# Design review: a nanobody against a bacterial HIT domain protein

The starting design is a 116-residue nanobody (VHH) that sits with its CDR3 loop against a patch of strands, loops and a short helical stretch on a bacterial HIT domain-containing protein. All structures and outcomes here are computed predictions, and none comes from an experiment.

Target sequence: MSTDFKADPAFDAGSVIALDWPLCQVRLQDDSRFPWLILIPRRTGLHELEDLGRDERTALMDEVLRAGDMVRLLGETSGRPVQKLNVGAIGNITAQLHVHVVGRRHDDAVWPDPVWGRGPATPYGAPALQAAISRLRLSQ

Starting design: QLQLVESGGGLVQAGGSLRLSCTASGSSNAMGWFRQGPGKEREFVAYIVTSSGSTYYADSVKGRFTISRDNAKNTLYLQMNSLKSEDTAVYYCAAFNNPELPPFVWGKGTRVTVSS

A model of the two together, with the target as the first chain:
Amino acid sequence: MSTDFKADPAFDAGSVIALDWPLCQVRLQDDSRFPWLILIPRRTGLHELEDLGRDERTALMDEVLRAGDMVRLLGETSGRPVQKLNVGAIGNITAQLHVHVVGRRHDDAVWPDPVWGRGPATPYGAPALQAAISRLRLSQ
Amino acid sequence: QLQLVESGGGLVQAGGSLRLSCTASGSSNAMGWFRQGPGKEREFVAYIVTSSGSTYYADSVKGRFTISRDNAKNTLYLQMNSLKSEDTAVYYCAAFNNPELPPFVWGKGTRVTVSS
């Protein structure tokens, strides 16, 4: 009955909507240092993974795996193949449930550290950002 | 490297007002304020998105505090009104790539003391 999903405005500060999957709104983080997607389940009132029912947790994990494929696609497109995926749900400031899927390389800016709070970001620039979004959308 | 310098802290009576400033050596996607009261953990206060000016506030300060930014001077402000003793804290300026993630740089803080 509750169909009025809204992503927290915080997500607009550094990411853009890229895809709309069965469970999640999928956003591209505007940081070309890493191929990086954010998955936000389109349900109201979610803060933690246990707020999802069993079938929805299964669907979320499937979409996390699909996001890994998309992150690898972005790496291939940029000529920097992904060597490792990092997956995390980090809600210390923005409490709405969301999952980061990040492509890592041994030569990336912060290896071997996690990317959370490691900056500054390097924006794509508008043409490259739109190209990355188009690449993701065409692969669906 | 981006550097953040806070100023404007001091002693103020309950019910009073104070304005904090944070001068940045460059820009970031968003900036905000955190605070740490005596014996407490650091907590979020407010952020502002640089490009759109969109703001968000912790529930404990909504309606009393206003965050703003002068983009030309790379200066962040926190106007604090109707101050309470529980607002006593060291206030830290911070910069974010994206506010759903931790800040990537912090200022050294400015102390605010609210006396009754």
């Amino acid at each position: 009955m509750s169909t009025d999903f809204k992503a927290d405005p915080a997500f607009d500060a550094g990411s853009v909507i890229a895809l709309d999957w069965p469970l999640c709104q999928v956003r591209l983080q505007d940081d070309s240092r890493f191929p990086w997607l954010i998955l936000i389940p389109r349900r109201t009132g979610l803060h933690e993974l246990e707020d999802l029912g069993r079938d929805e947790r299964t669907a979320l994990m499937d979409e996390v795996l699909r996001a890994g494929d998309m992150v690898r696609l972005l790496g291939e497109t940029s000529g920097r193949p992904v060597q490792k995926l990092n997956v995390g749900a980090i809600g210390n400031i923005t409490a709405q449930l969301h999952v980061h899927v990040v492509g890592r390389r041994h030569d990336d800016a912060v290896w071997p550290d996690p990317v959370w709070g490691r900056g500054p970001a390097t924006p794509y620039g508008a043409p490259a950002l739109q190209a990355a979004i188009s690449r993701l959308r065409l692969s669906q | 490297q981006l550097q953040l310098v806070e100023s404007g802290g001091g002693l103020v009576q309950a019910g009073g007002s104070l304005r904090l400033s944070c001068t940045a050596s460059g820009s970031s996607n968003a900036m905000g304020w955190f605070r740490q009261g005596p014996g407490k953990e650091r907590e979020f206060v407010a952020y502002i998105v640089t490009s759109s000016g969109s703001t968000y506030y912790a529930d404990s300060v909504k309606g009393r505090f206003t965050i703003s930014r002068d983009n030309a001077k790379n200066t962040l402000y926190l106007q604090m009104n109707s101050l309470k003793s529980e607002d006593t804290a060291v206030y830290y300026c911070a910069a974010f790539n994206n506010p759903e993630l931790p800040p990537f740089v912090w200022g050294k803080g400015t102390r605010v003391t609210v006396s009754s």

Numbering runs sequentially along each chain and follows no antibody scheme. At the centre of the interface, binder Glu100 lies against target Phe11, Thr94 and His98, while binder Leu101 nestles among target Trp36, Ile90, His100 and Trp116. To one side, binder Tyr47, Val49 and Pro99 cover target Ala10 and Ala13. Binder Asn97 and Phe104 follow the target loop from Arg118 to Ala121. Binder Asn98 also hydrogen-bonds to target Gln29, and binder Phe34 rests on target Ile93.

## 1. E100I

As a result of E100I, predicted affinity toward the target rises sharply. Binder Ile100 keeps the glutamate's contacts with target Phe11, Thr94 and His98 and adds target Ala10 and His100. Binder Phe96 now meets target Ile93, and the backbone of binder Pro99 hydrogen-bonds to target Thr94. This partly aromatic site probably suits a hydrocarbon better than a carboxylate, which is costly to remove from water. The variant becomes the current lead.

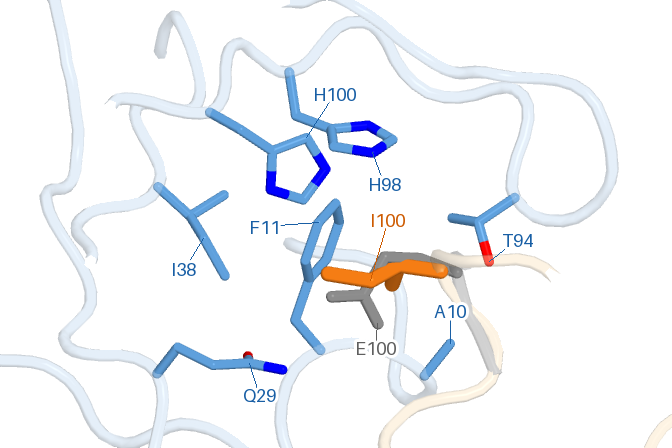
E100I, with the old side chain in gray, the new one in orange and target residues, including Phe11, Thr94, His98 and His100, in blue. The close-ups each come from a single predicted structure, whose polar contacts are dashed; the text goes by what most predictions agree on, which may be fewer bonds.

## 2. N97S+L101V

Introducing N97S+L101V is predicted to lower binding greatly. Binder Ser97 keeps a hydrogen bond to the backbone of target Ala121 but gives up the packing against Pro120 and Ala121. Binder Val101, one carbon shorter than leucine, still reaches target Trp36 and Trp116 but loses Ile90 and His100. Both smaller side chains cover less of the target, so either could account for the loss.

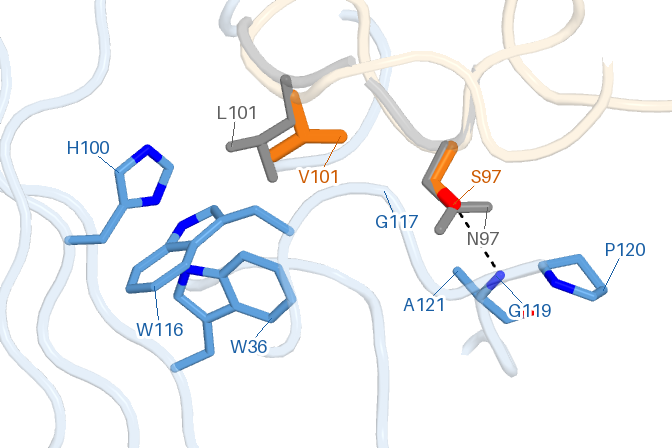
N97S+L101V beside target Trp36, His100, Trp116, Pro120 and Ala121.

## 3. V49I

With V49I, the modelled binder holds the target more firmly. Binder residue 49 touches target Ala13 before and after, with no new partner. The extra carbon may simply fill the space beside that small alanine more snugly. V49I joins E100I in the current lead.

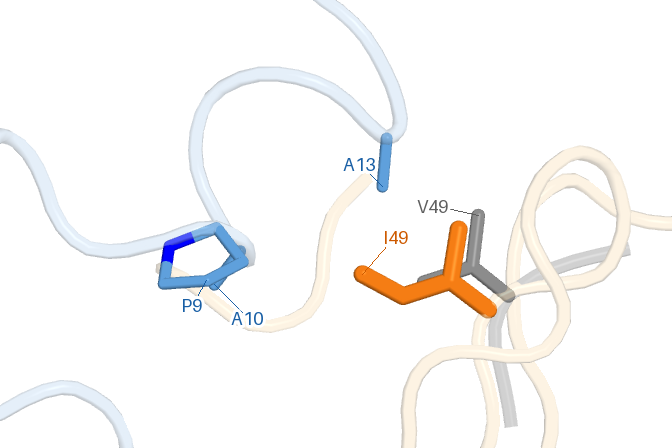
V49I beside target Pro9, Ala10 and Ala13.

## 4. Y47A

As a result of Y47A, much of the predicted affinity is lost. In the current lead, binder Tyr47 leans on target Ile93, whereas alanine makes no lasting contact. Binder Asn97 also loses its hydrogen bond to the backbone of target Gly119, and binder Ile100 parts from target Ile38 and His98. These wider losses suggest that the ring helps seat CDR3 as well as covering the target itself.

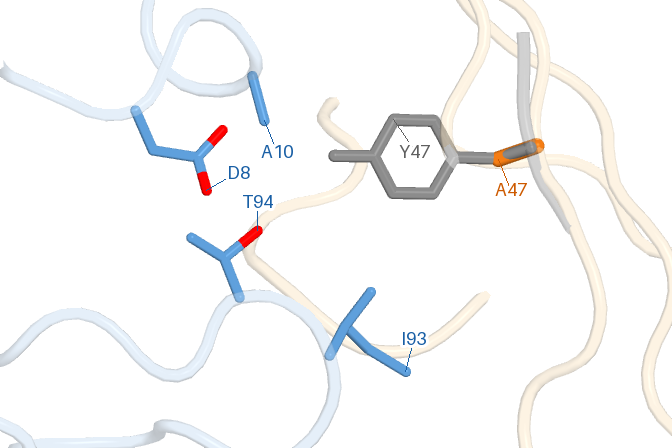
Y47A with target Asp8, Ala10, Ile93 and Thr94.

## 5. Y47D+F96M

Introducing Y47D+F96M is expected to weaken binding severely. Binder Tyr47 and Phe96 both press on target Ile93 in the current lead, but the variant cannot be placed reliably, so its contacts are unknown. Removing two rings from around a hydrophobic side chain and adding a charge is a plausible cause, though the two mutations cannot be judged separately.

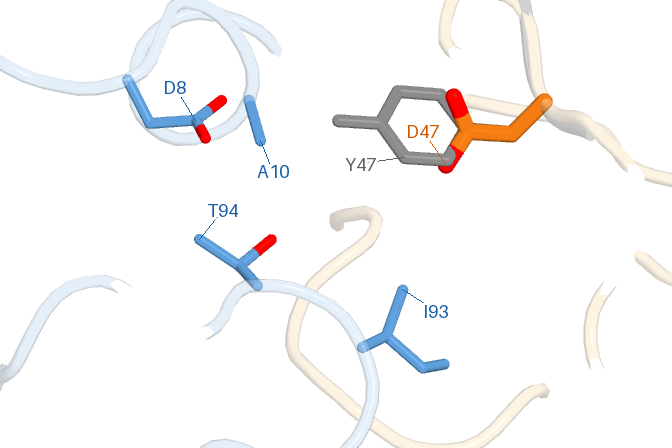
Y47D laid onto the earlier design's pose, near target Asp8, Ala10, Ile93 and Thr94.

## 6. L101P

With L101P, the binder is predicted to hold the target far less firmly. Binder Leu101 spans target Trp36, Ile90, His100 and Trp116, and no dependable binding geometry emerges without it here. Proline has less reach and restricts the backbone, so it may both vacate this hydrophobic site and bend the loop.

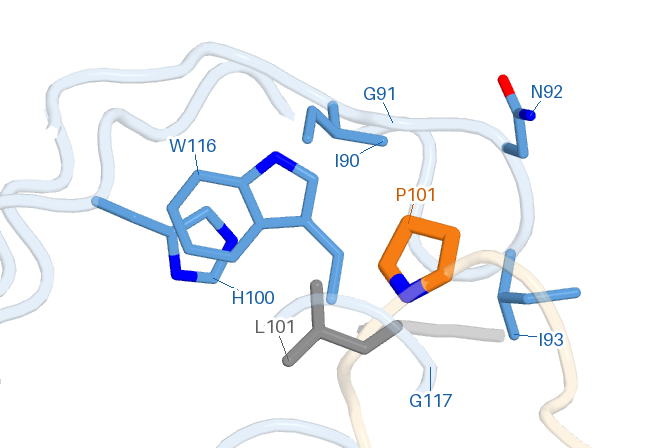
L101P with target Ile90, Ile93, His100 and Trp116.

## 7. S54F+N98T

As a result of S54F+N98T, the design gains predicted affinity. Binder Ser54 has no stable partner, while Phe54 reaches target Pro9, and aromatic rings often stack well on proline. Binder Thr98 trades the asparagine's contact with target Gly14 and hydrogen bond to Gln29 for a hydrogen bond to the backbone of target Ala13. This trial alone cannot divide the credit, and both mutations pass into the current lead.

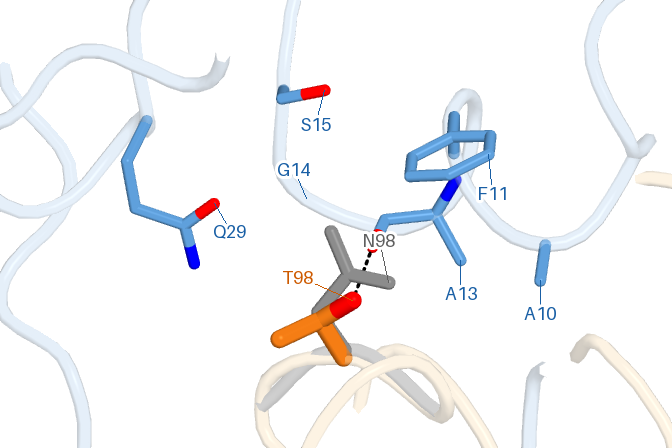
N98T among target Ala13, Gly14, Ser15 and Gln29.

## 8. P103D

Introducing P103D lowers computed binding steeply. Binder Pro103 only grazes target Gly117, and the variant yields no trustworthy placement, so direct contacts do not explain the drop. Proline may be holding CDR3 in a shape that presents its neighbours to the target.

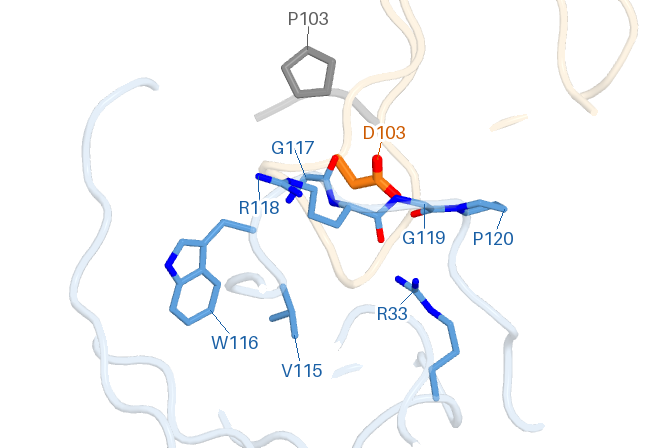
P103D laid onto the earlier design's pose, near target Arg33, Trp116, Gly117 and Arg118.

## 9. N97T

With N97T, the modelled binder holds the target less firmly. Binder Asn97 hydrogen-bonds to the backbone of target Gly119 and Ala121 and lies against Pro120 and Ala121. Threonine retains only the packing on Ala121. Its shorter side chain probably cannot bridge the target backbone as the amide does.

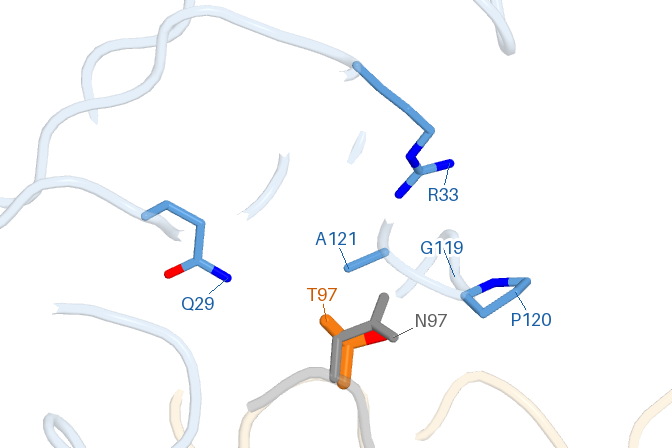
N97T beside target Gly119, Pro120 and Ala121.

## 10. L101I+F104N

As a result of L101I+F104N, predicted affinity falls heavily. In the current lead, binder Leu101 fills the site by target Trp36 and Trp116, and binder Phe104 covers target Gly119 and Pro120. The variant's position is too uncertain to assign contacts. Isoleucine branches closer to the backbone than leucine, and asparagine replaces a broad ring with a small polar group, so either or both could spoil the fit.

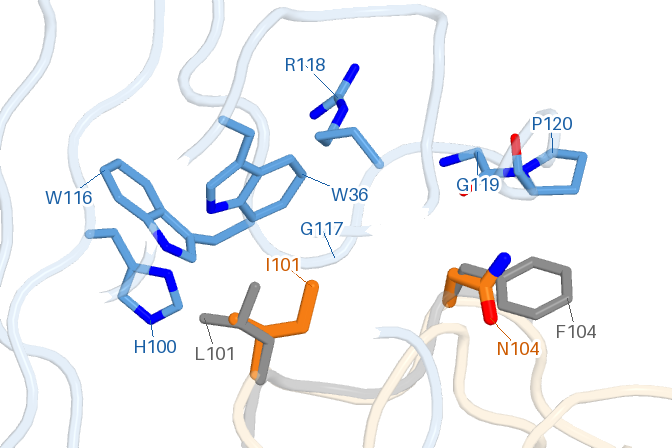
L101I+F104N with target Trp36, His100, Trp116, Gly119 and Pro120.

## 11. T98N

Introducing T98N is predicted to leave binding essentially intact. The restored binder Asn98 hydrogen-bonds to the backbone of target Phe11 in place of Ala13 and touches Gly14. Binder Pro102 picks up target Gly117, while binder Ile100 loses target His98 and binder Leu101 loses target Ile90. Since reversing N98T matters so little, S54F probably supplies most of the gain in trial 7. The current lead keeps Thr98.

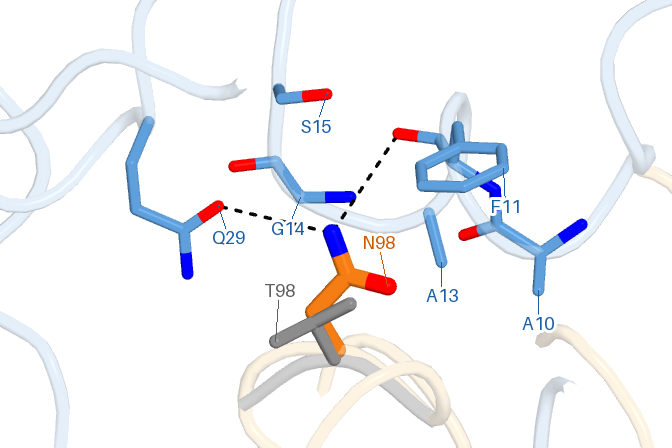
T98N among target Phe11, Ala13, Gly14 and Gln29.

## 12. I100R

With I100R, the binder's expected hold on the target is far weaker. Binder Ile100 is surrounded by target Ala10, Phe11, Ile38, Thr94, His98 and His100, and the arginine variant finds no convincing way to sit. Together with the starting glutamate, this suggests that the site prefers a compact nonpolar group to a charge of either sign.

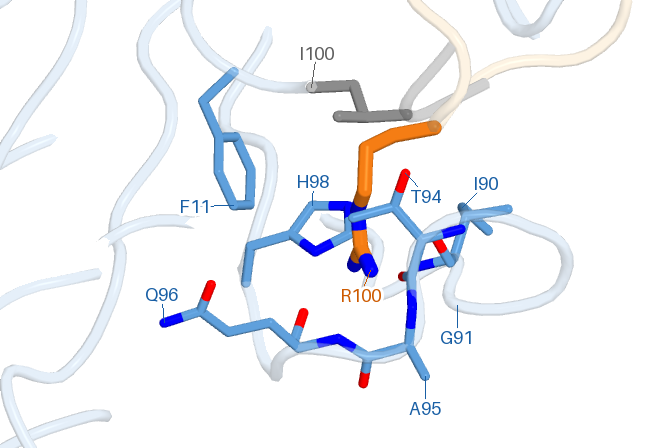
I100R laid onto the earlier design's pose, near target Phe11, Ile90, Thr94 and His98.

## 13. F104L

As a result of F104L, computed affinity declines. Binder Leu104 touches the same target residues as phenylalanine, Gly119 and Pro120, so no lost partner explains the result. A flat ring may cover this stretch of glycine and proline more fully than a branched chain can.

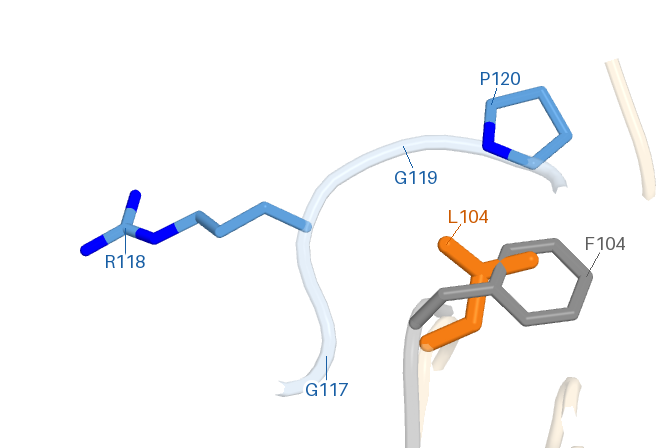
F104L beside target Gly117, Arg118, Gly119 and Pro120.

## 14. T98H

Introducing T98H is predicted to reduce binding drastically. Where binder Thr98 bonds to the backbone of target Ala13, the histidine hydrogen-bonds to the backbone of target Ala10, Phe11 and Gly14 and presses against Phe11, Ala13, Gly14 and Gln29. However, binder Asn29 loses target Ala13, and binder Leu101 loses target Ile90. The latter loss also occurs with the tolerated T98N, so it is unlikely to be the whole cause. The ring may crowd a space that accommodates threonine or asparagine.

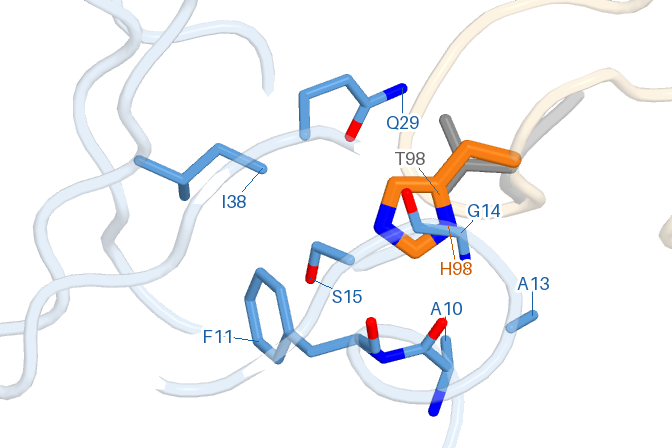
T98H among target Ala10, Phe11, Ala13, Gly14 and Gln29.

## 15. N97V

With N97V, the modelled binder holds the target much less firmly. Binder Val97 stays against target Pro120 and Ala121 but loses both hydrogen bonds to the target backbone. New contacts from binder Pro102 to target Gly117 and from binder Phe104 to target Arg118 do not compensate. As with N97T, the missing bonds are the likely cause, and valine may cost more because it offers that backbone no polar group at all.

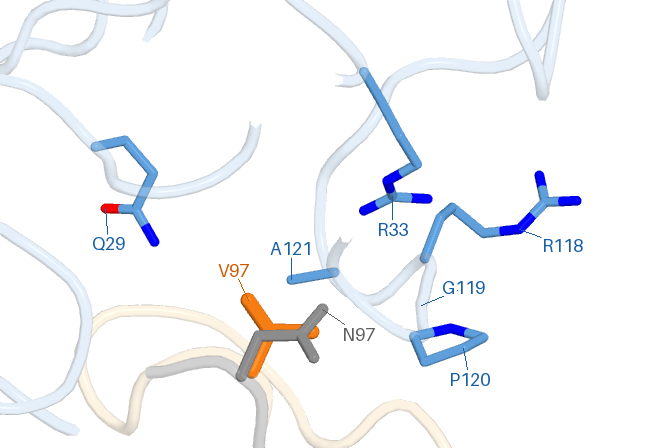
N97V beside target Arg118, Gly119, Pro120 and Ala121.

## 16. Y47Q

As a result of Y47Q, predicted affinity drops sharply. Binder Gln47 merely brushes target Ile93, which the tyrosine covers. Binder Phe96 also leaves Ile93, binder Pro99 loses its backbone hydrogen bond to target Thr94, and binder Ile100 loses target His98. Binder Tyr56 gains a hydrogen bond to the backbone of target Ala10, but the pattern echoes Y47A: without the ring, CDR3 appears to sit less well.

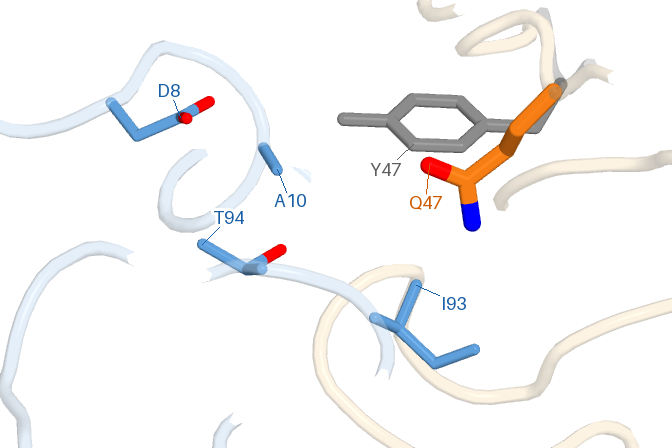
Y47Q with target Asp8, Ala10, Ile93 and Thr94.

## 17. P103V

Introducing P103V is expected to lower binding greatly. Like proline, binder Val103 hardly reaches target Gly117. Binder Pro102 and Phe104 gain contact with that glycine, while binder Asn29 and Pro99 lose target Ala13 and binder Leu101 loses target Ile90. With both a charged and a nonpolar replacement faring poorly, proline's likely contribution is the shape it gives the loop.

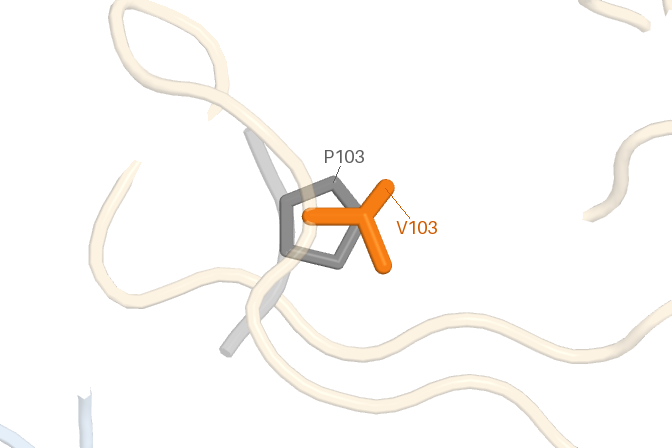
Close-up of P103V on the binder.

## The resulting design

The best design overall is the variant from trial 7, which carries V49I+S54F+N98T+E100I. It is predicted to bind far better than the start, and its interface is modelled with confidence.

Final design: QLQLVESGGGLVQAGGSLRLSCTASGSSNAMGWFRQGPGKEREFVAYIITSSGFTYYADSVKGRFTISRDNAKNTLYLQMNSLKSEDTAVYYCAAFNTPILPPFVWGKGTRVTVSS

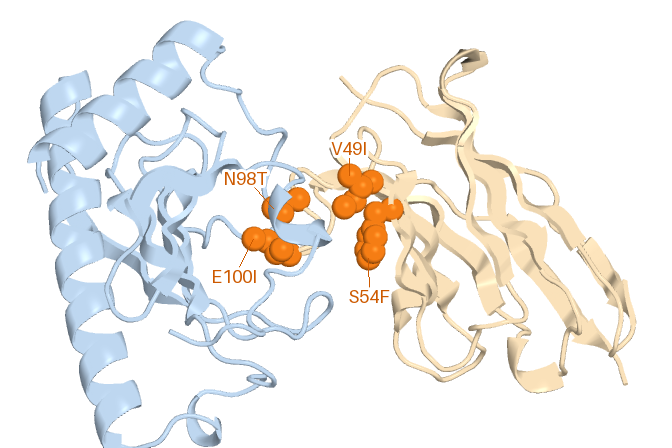
The whole final complex, with the target in pale blue, the binder in pale orange and the side chains that differ from the start as orange spheres.

## What this target wants from a binder

The predictions favor a hydrophobic core on CDR3, with binder Ile100 against target Phe11, Ile38, His98 and His100, and binder Leu101 against target Trp36, Ile90 and Trp116. Around that core they favor aromatic rings. Binder Tyr47 joins Phe34, Phe44 and Phe96 around target Ile93, binder Phe104 covers target Gly119 and Pro120, and binder Phe54 probably helps by reaching target Pro9. Isoleucine is preferred to valine at binder position 49, beside target Ala13.

The favored polar anchor is binder Asn97, whose amide suits the target backbone at Gly119 and Ala121. Binder position 98 accepts a small polar side chain, either threonine or asparagine, and binder Pro103 is worth keeping despite its slight contact.

On the binder, the predictions argue against a charge at 100, proline at 101, histidine at 98, and giving up the ring at 47 or 104, the amide at 97 or the proline at 103, even when the replacement brings new contacts.